# Designing a minibinder against a Streptomyces Hpt domain-containing protein

The target is an Hpt domain-containing protein from Streptomyces.

Target sequence: MAVQTQTQTDTFAALRDCFAADLAALIGDQAQRDDTPNAFIDLVEEVRDVLGASSIGAWQDASEDLDRAASHLADALTGVDGDQRSLLAWARTHLRDGIATAS

Starting binder sequence: SKERVLLEINHEKAGNITAYKDGFGNFYVVVRGLPPSIVKLSDEEKQKFLEELKKEFGLSEPPQIQGDYLLVFADSEEKAKKIANLLLEKLKQ

Modelled complex:
Amino acid sequence: MAVQTQTQTDTFAALRDCFAADLAALIGDQAQRDDTPNAFIDLVEEVRDVLGASSIGAWQDASEDLDRAASHLADALTGVDGDQRSLLAWARTHLRDGIATAS
Amino acid sequence: SKERVLLEINHEKAGNITAYKDGFGNFYVVVRGLPPSIVKLSDEEKQKFLEELKKEFGLSEPPQIQGDYLLVFADSEEKAKKIANLLLEKLKQ
């Protein structure tokens, strides 16, 4: 499902402002991505995959955090569960922890 | 980051307990590193524990567990700080 509201767009824009640069830096990515919620989730998943392929334990731990974050973001975007506040709080928690652990 | 840390507690037994205010006006507390005695509980036992916390802390909604993380929403900055300290006392035992 790709239905997005202005509120969801604004929410994901705030997440990008907080986290996208740090995420991109972890994998050396040049951040020329769409400003859509799906593009942000794709970035999180790409960083997850790169870190998860590493033999470094901290990077594997960070990859697990980013996987949980991506799952929560995807659930928030689909709107299937009405608990948006919780999904986004969990996502922010795991984004912060994943970035910190990989850094 | 637009998220602001209200209080952070680190404890050998209770783990990390941090209260936050997010950029959307939500207040919440996150515990990282819940004791193994809680992490290993069955789903039913975890639900009982969460309902006990809801009653004990006077919460409008139950806390949430994922792995060794606990997340608790609060309705104010003051309540979030209070919850963080209550969690410390509960978990360090």
């Amino acid at each position: 499902m790709a239905v997005q509201t202005q509120t969801q767009t604004d929410t994901f824009a705030a997440l990008r402002d907080c986290f996208a640069a740090d995420l991109a830096a972890l994998i050396g990515d040049q951040a020329q991505r769409d400003d859509t919620p799906n593009a942000f989730i794709d970035l999180v998943e790409e960083v997850r995959d790169v870190l998860g392929a590493s033999s470094i334990g901290a990077w594997q731990d960070a990859s697990e955090d980013l996987d949980r974050a991506a799952s929560h973001l995807a659930d928030a975007l689909t709107g299937v569960d009405g608990d948006q506040r919780s999904l986004l709080a969990w996502a922010r928690t795991h984004l912060r922890d994943g970035i910190a652990t990989a850094s | 980051s637009k998220e602001r840390v209200l209080l952070e507690i680190n404890h050998e037994k209770a783990g990390n307990i941090t209260a936050y205010k997010d950029g959307f006006g939500n207040f919440y507390v996150v515990v990282r590193g819940l004791p193994p005695s809680i992490v290993k509980l069955s789903d039913e036992e975890k639900q009982k524990f969460l309902e006990e916390l809801k009653k004990e802390f006077g919460l409008s909604e139950p806390p949430q567990i994922q792995g060794d993380y606990l997340l608790v929403f609060a309705d104010s900055e003051e309540k979030a700080k209070k919850i963080a300290n209550l969690l410390l006392e509960k978990l360090k035992q």

All structures and binding outcomes described here are computed predictions, not measurements.

## Round 1: Leu71 to Ala

Changing the binder's Leu71 to Ala makes predicted affinity much lower. Leucine, on the fifth strand, rests against Ala89 and Trp90 of a target helix, while alanine reaches only Trp90. Removing three carbons probably leaves a gap in a hydrophobic contact. The starting design remains the incumbent, the best design so far, on which each new substitution is made and against which it is judged.

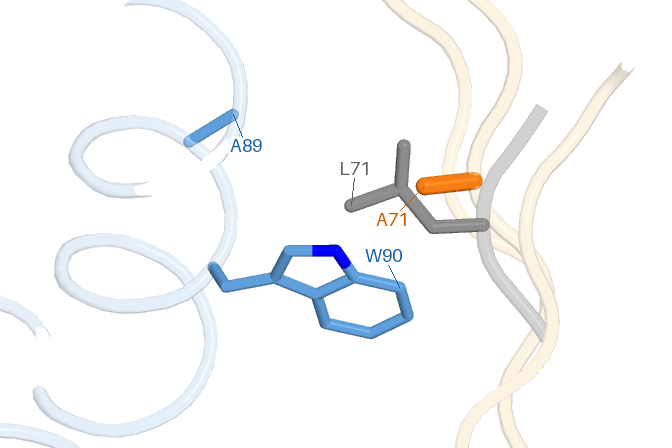
Leu71 to Ala beside target Ala89 and Trp90, with the old side chain gray, the new one orange and target residues blue. Throughout, dashed lines are the polar contacts of just the one model drawn; some don't hold up in repeat predictions, and the text doesn't count them.

## Round 2: Asn26 to Gln

With the binder's Asn26 changed to Gln, predicted affinity is about the same. Both amides lie against target Arg85 from the third strand, so the extra methylene seems to add nothing useful. The incumbent keeps Asn26.

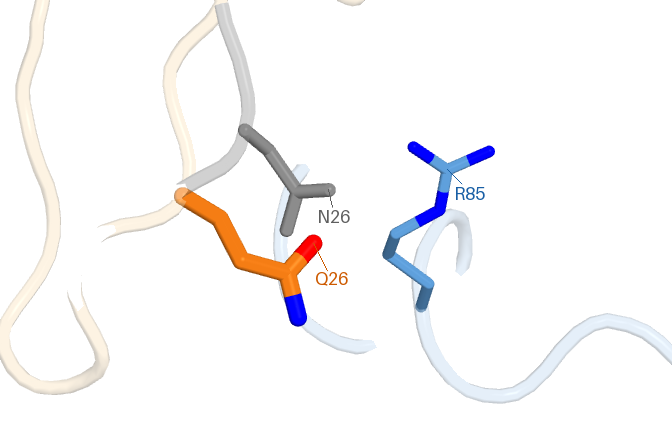
Asn26 to Gln, shown with target Arg85.

## Round 3: Leu71 to Asp

Predicted affinity is much lower when the binder's Leu71 becomes Asp. The variant cannot be placed reliably on the target, so its contacts are unknown. A carboxylate is costly to strip of water, and it is probably a poor replacement for leucine against target Ala89 and Trp90. Together with round 1, this suggests a need for nonpolar bulk, and Leu71 stays.

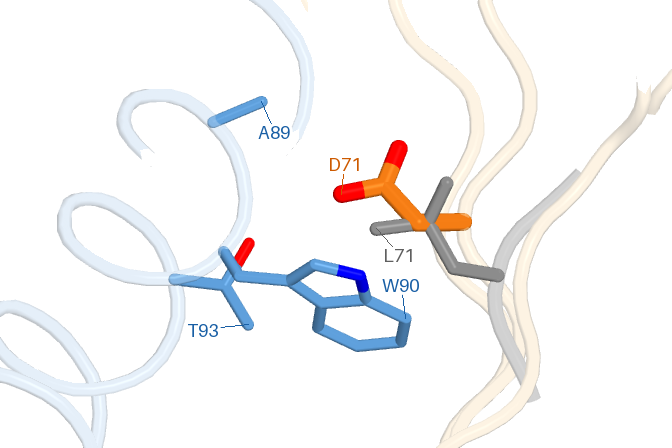
Leu71 to Asp, shown with target Ala89, Trp90 and Thr93.

## Round 4: Gln66 to Glu

Substituting the binder's Gln66 to Glu gives higher predicted affinity. On the fourth strand, glutamine leans against target Trp90. Glutamate preserves that contact and adds a hydrogen bond to target His72. The two side chains are nearly identical in shape, so the added bond is a plausible source of the gain. The Glu66 design becomes the incumbent.

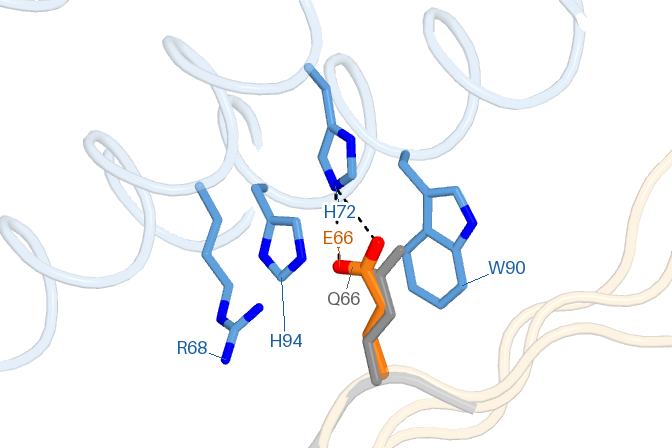
Gln66 to Glu, shown with target Arg68, His72, Trp90 and His94.

## Round 5: Lys40 to Asn

The binder's Lys40 to Asn substitution leaves predicted affinity essentially unchanged. Neither residue makes lasting contact with the target from this site in the first helix, which probably explains why losing the charge matters little. Lys40 is retained.

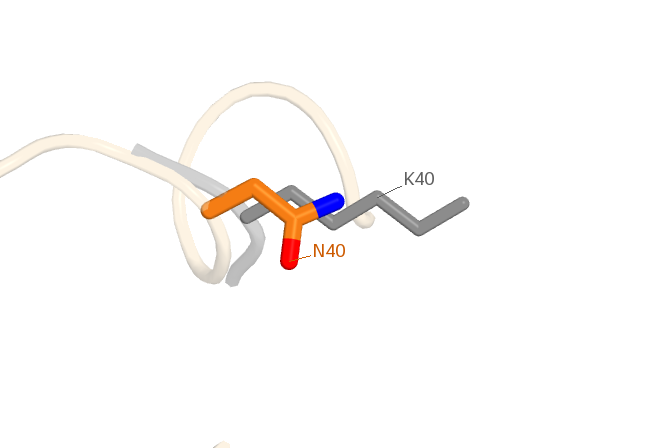
Lys40 to Asn, with no target residue near enough to draw.

## Round 6: Lys79 to Asp

Next the binder's Lys79 changes to Asp, and predicted affinity holds level. This position in the third helix is away from the target with either charge. Elsewhere, binder Glu66 settles against target His72, with no evident benefit. The incumbent stands.

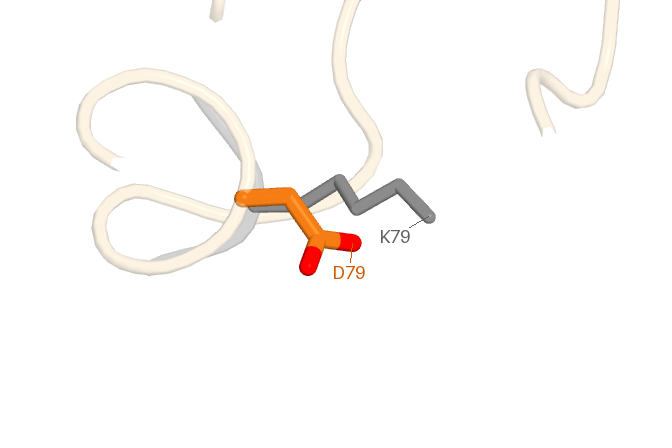
Lys79 to Asp, with no target residue within drawing range.

## Round 7: Asp22 to Lys

When the binder's Asp22 becomes Lys, predicted affinity is far lower. Both residues touch target Arg92 from the second strand, but lysine puts a positive charge beside the arginine where there was a negative one. Repulsion is a likely cause. The neighbors shift too: binder Phe24 loses target Thr11 and Ala14, and binder Asn26 loses target Arg85. Asp22 stays.

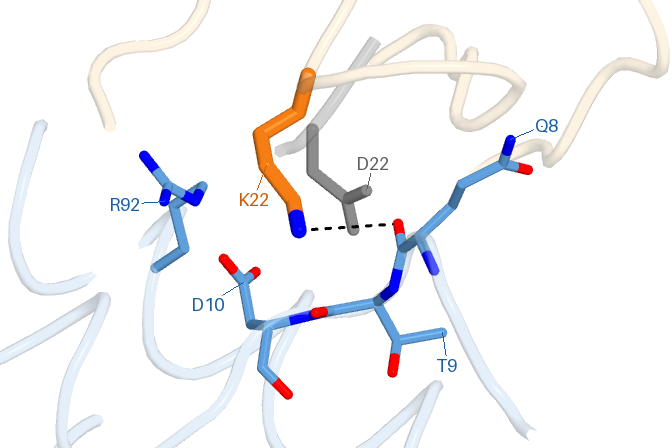
Asp22 to Lys, shown with target Gln8, Thr9, Asp10 and Arg92.

## Round 8: Ile65 to Val

Predicted affinity is comparable after the binder's Ile65 changes to Val. Either side chain only grazes target Trp90. Although this fourth-strand position lies between two interface residues, side chains alternate faces along a strand, so it probably points mostly away. The incumbent keeps Ile65.

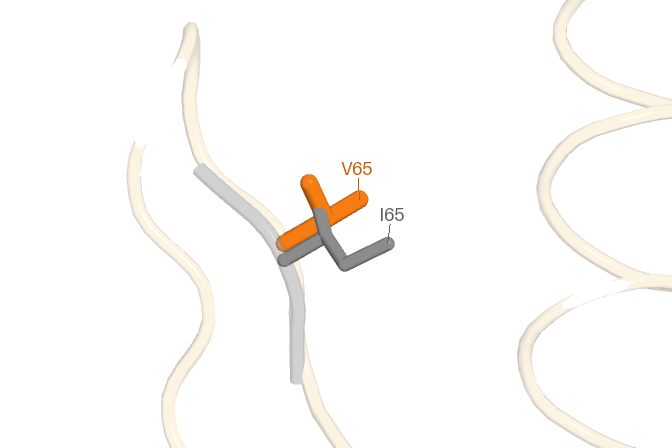
Ile65 to Val, with no target residue close enough to appear.

## Round 9: Phe24 to His

Taking the binder's Phe24 to His makes no clear difference to predicted affinity. From its loop, phenylalanine lies against target Thr11 and Ala14, whereas the smaller, more polar histidine only brushes these two and Arg92. Loosening the contact costs little, which suggests that it contributes little. Phe24 remains in the incumbent.

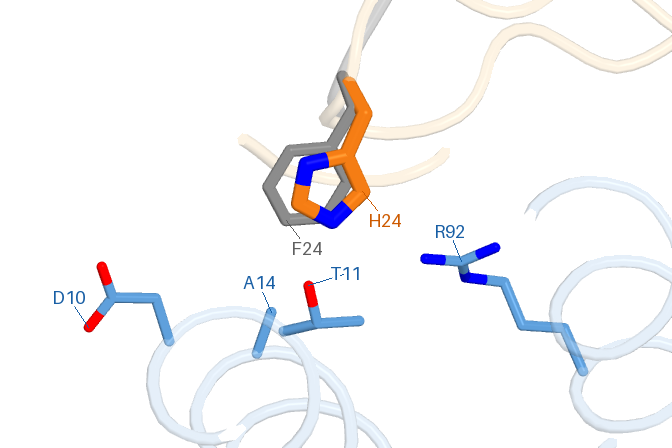
Phe24 to His, shown with target Asp10, Thr11, Ala14 and Arg92.

## Round 10: Phe73 to Pro

The binder's Phe73 to Pro substitution yields much lower predicted affinity. The phenyl ring on the fifth strand covers target Arg85, Ser86 and Ala89, and proline holds none of these contacts. Binder Tyr69 also stops resting against target Asp97. Proline lacks a backbone NH and may distort the strand, so lost surface and altered geometry could both contribute. Phe73 is kept.

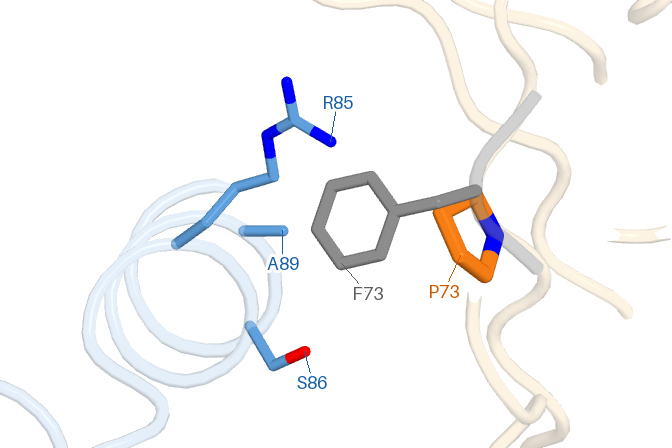
Phe73 to Pro, shown with target Arg85, Ser86 and Ala89.

## Round 11: Glu66 to Asp

With the binder's Glu66 changed to Asp, predicted affinity is lower. Aspartate still touches target Trp90, but the hydrogen bond to target His72 disappears. The charge is the same and the side chain is one methylene shorter, so reach appears to be what matters. The incumbent retains Glu66.

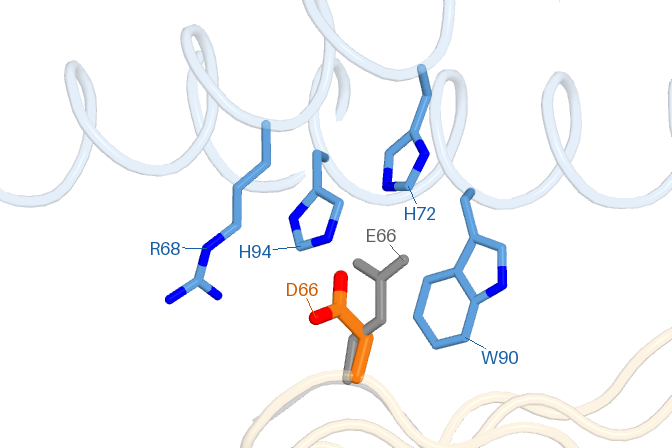
Glu66 to Asp, shown with target Arg68, His72, Trp90 and His94.

## Round 12: Lys48 to Glu

Predicted affinity hardly moves when the binder's Lys48 becomes Glu. This site in the second helix has no persistent target partner before or after. As in round 6, a charge reversal away from the interface seems to go unnoticed, and the substitution is not adopted.

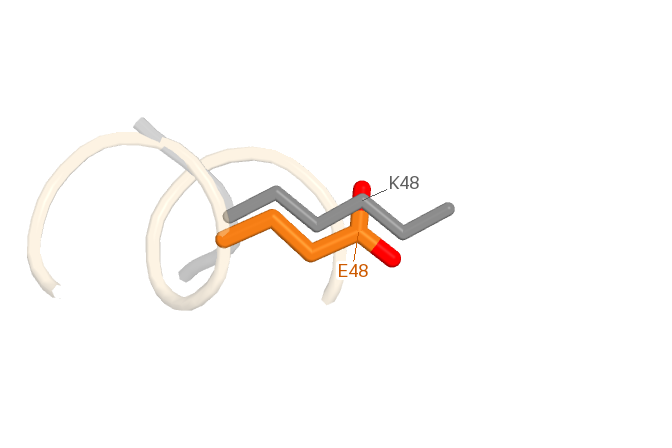
Lys48 to Glu, with no target residue near enough to show.

## Round 13: Lys2 to Glu

Changing the binder's Lys2 to Glu leaves predicted affinity about where it was. This loop residue touches target Cys18 in the starting design, but has no stable contact in either the incumbent or the variant. Binder Glu3 comes to rest against target Arg92, and binder Glu61 loses an unfavorable approach to target Asp83. Both shifts look helpful, and the contacts do not explain why no gain follows. Lys2 stays.

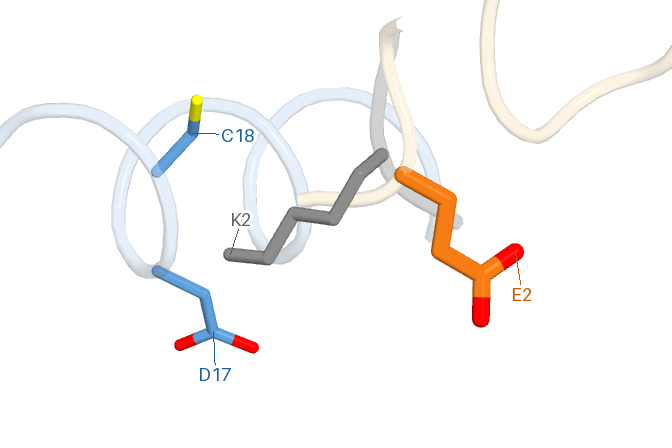
Lys2 to Glu, shown with target Asp17 and Cys18.

## Round 14: Phe73 to Tyr

For the binder's Phe73 to Tyr, predicted affinity is far lower. Tyrosine still lies against target Arg85 and Ser86 and forms a hydrogen bond to the Arg85 backbone, but it loses Ala89. Binder Glu3 also gains contact with target Arg92. Accommodating the hydroxyl may pull the ring out of place, showing how a new hydrogen bond can accompany a worse fit. Phe73 is retained.

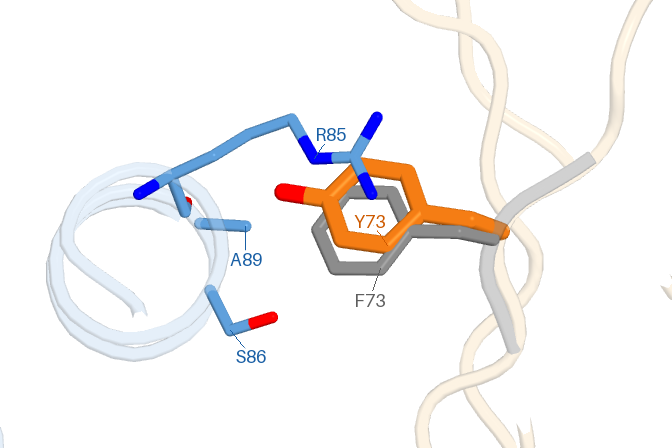
Phe73 to Tyr, shown with target Arg85, Ser86 and Ala89.

## Round 15: Val30 to Leu

The binder's Val30 to Leu substitution gives similar predicted affinity. Both hydrophobic side chains meet target Thr93 from the third strand, and binder Phe24 picks up a contact with target Asp10. There seems to be room for another carbon here but no reward for it, so Val30 stays.

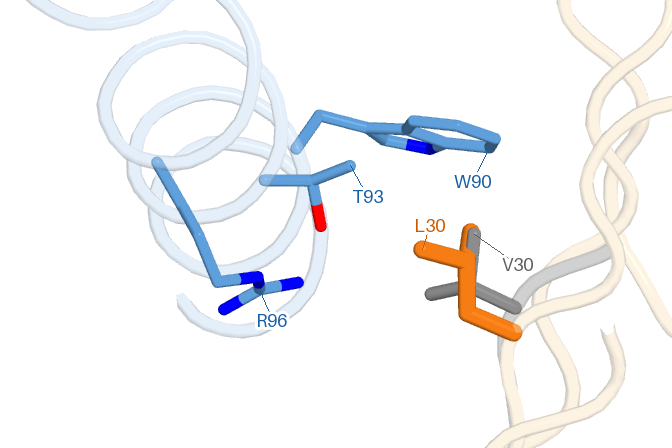
Val30 to Leu, shown with target Trp90, Thr93 and Arg96.

## Round 16: Glu61 to Asp

When the binder's Glu61 becomes Asp, predicted affinity is effectively unchanged. Both acids form a salt bridge from this loop to target Arg85. Aspartate also avoids glutamate's close approach to the negatively charged target Asp83, though that repulsion is apparently minor. The incumbent keeps Glu61.

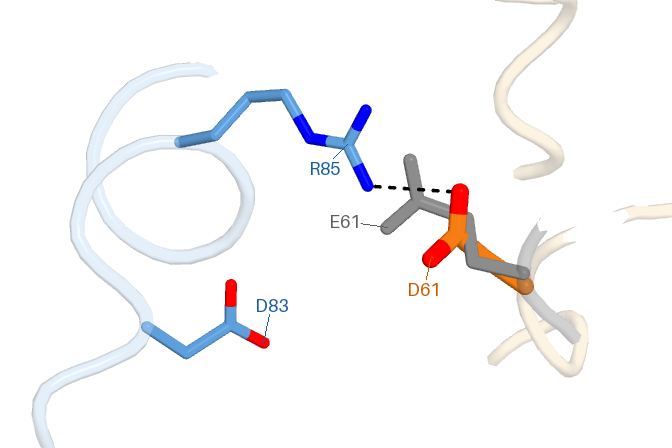
Glu61 to Asp, shown with target Asp83 and Arg85.

## Round 17: Phe24 to Glu

Predicted affinity is higher with the binder's Phe24 changed to Glu. The loop gives up its contacts with target Thr11 and Ala14 and forms a salt bridge to target Arg92, while binder Tyr20 loses a hydrogen bond to target Arg96. The ion pair probably outweighs these losses. That reading fits round 9, where histidine loosened the same contacts without forming a salt bridge, and round 7, which suggested that Arg92 prefers acidic neighbors. This design, carrying Glu24 and Glu66, becomes the incumbent.

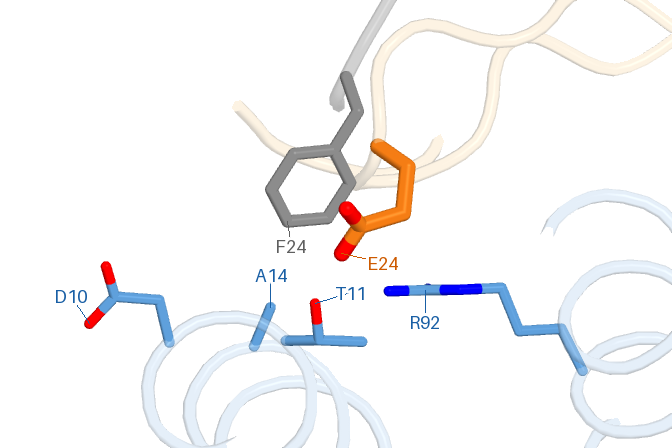
Phe24 to Glu, shown with target Asp10, Thr11, Ala14 and Arg92.

## Round 18: Glu66 to Gln

Returning the binder's Glu66 to Gln leaves predicted affinity about the same. In the incumbent, glutamate hydrogen bonds to target His72 and His94 and lies against Trp90. Glutamine loses His94 but keeps the other two, including the His72 bond it lacked in the starting design. Across rounds 4, 11 and 18, the outcome thus seems to follow the His72 bond more closely than the charge. The contacts do not reveal why glutamine makes that bond now. Glu66 is retained.

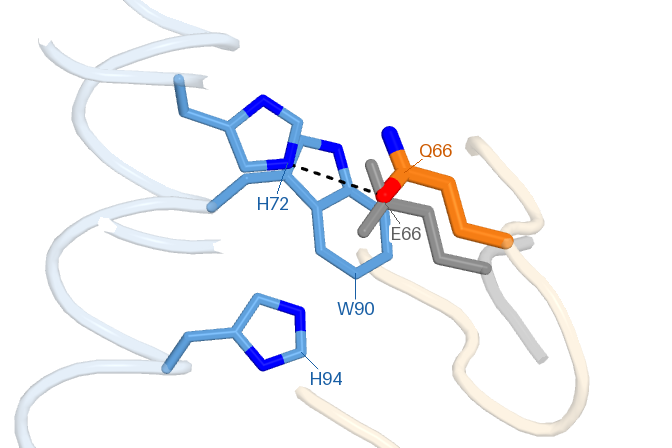
Glu66 to Gln, shown with target His72, Trp90 and His94.

## The final design

The best design is the incumbent from round 17. It carries Phe24 to Glu and Gln66 to Glu, its interface is modelled with confidence, and its predicted affinity is much higher than that of the starting design.

Final binder sequence: SKERVLLEINHEKAGNITAYKDGEGNFYVVVRGLPPSIVKLSDEEKQKFLEELKKEFGLSEPPQIEGDYLLVFADSEEKAKKIANLLLEKLKQ

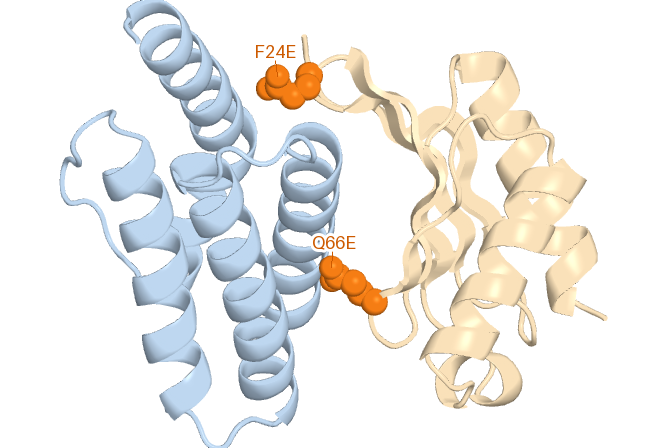
The whole final complex, with the target pale blue, the binder pale orange and side chains that differ from the start as orange spheres.

## What this target wants from a binder

The predictions favor a sheet laid against the target helix running from Arg85 to Asp97, with closely fitted nonpolar side chains at its center. Binder Leu71 covers target Ala89 and Trp90, and binder Phe73 covers target Arg85, Ser86 and Ala89. Binder position 30 accepts either valine or leucine against target Thr93.

Around this center, the predictions favor acids facing the target's arginines: binder Asp22 and Glu24 near Arg92, and either acid at binder position 61 near Arg85. Binder position 66 does best with a polar side chain long enough to hydrogen bond to target His72. Glutamate serves, as does glutamine once Glu24 is present.

Other modelled contacts go untested. Binder Tyr69 spans target Trp90, Thr93, His94 and Asp97, and binder Gln64 hydrogen bonds to target Ser86 and Trp90. Binder Tyr20 and Tyr28 meet target Arg96, while salt bridges join binder Arg32 to target Asp97 and binder Glu3 to target Arg92 and Arg96.

On the binder, the predictions argue against a small or charged residue at 71, proline or even an added hydroxyl at 73, a positive charge at 22, and a shortened side chain at 66. The substitutions tried away from the interface leave predicted affinity essentially unchanged.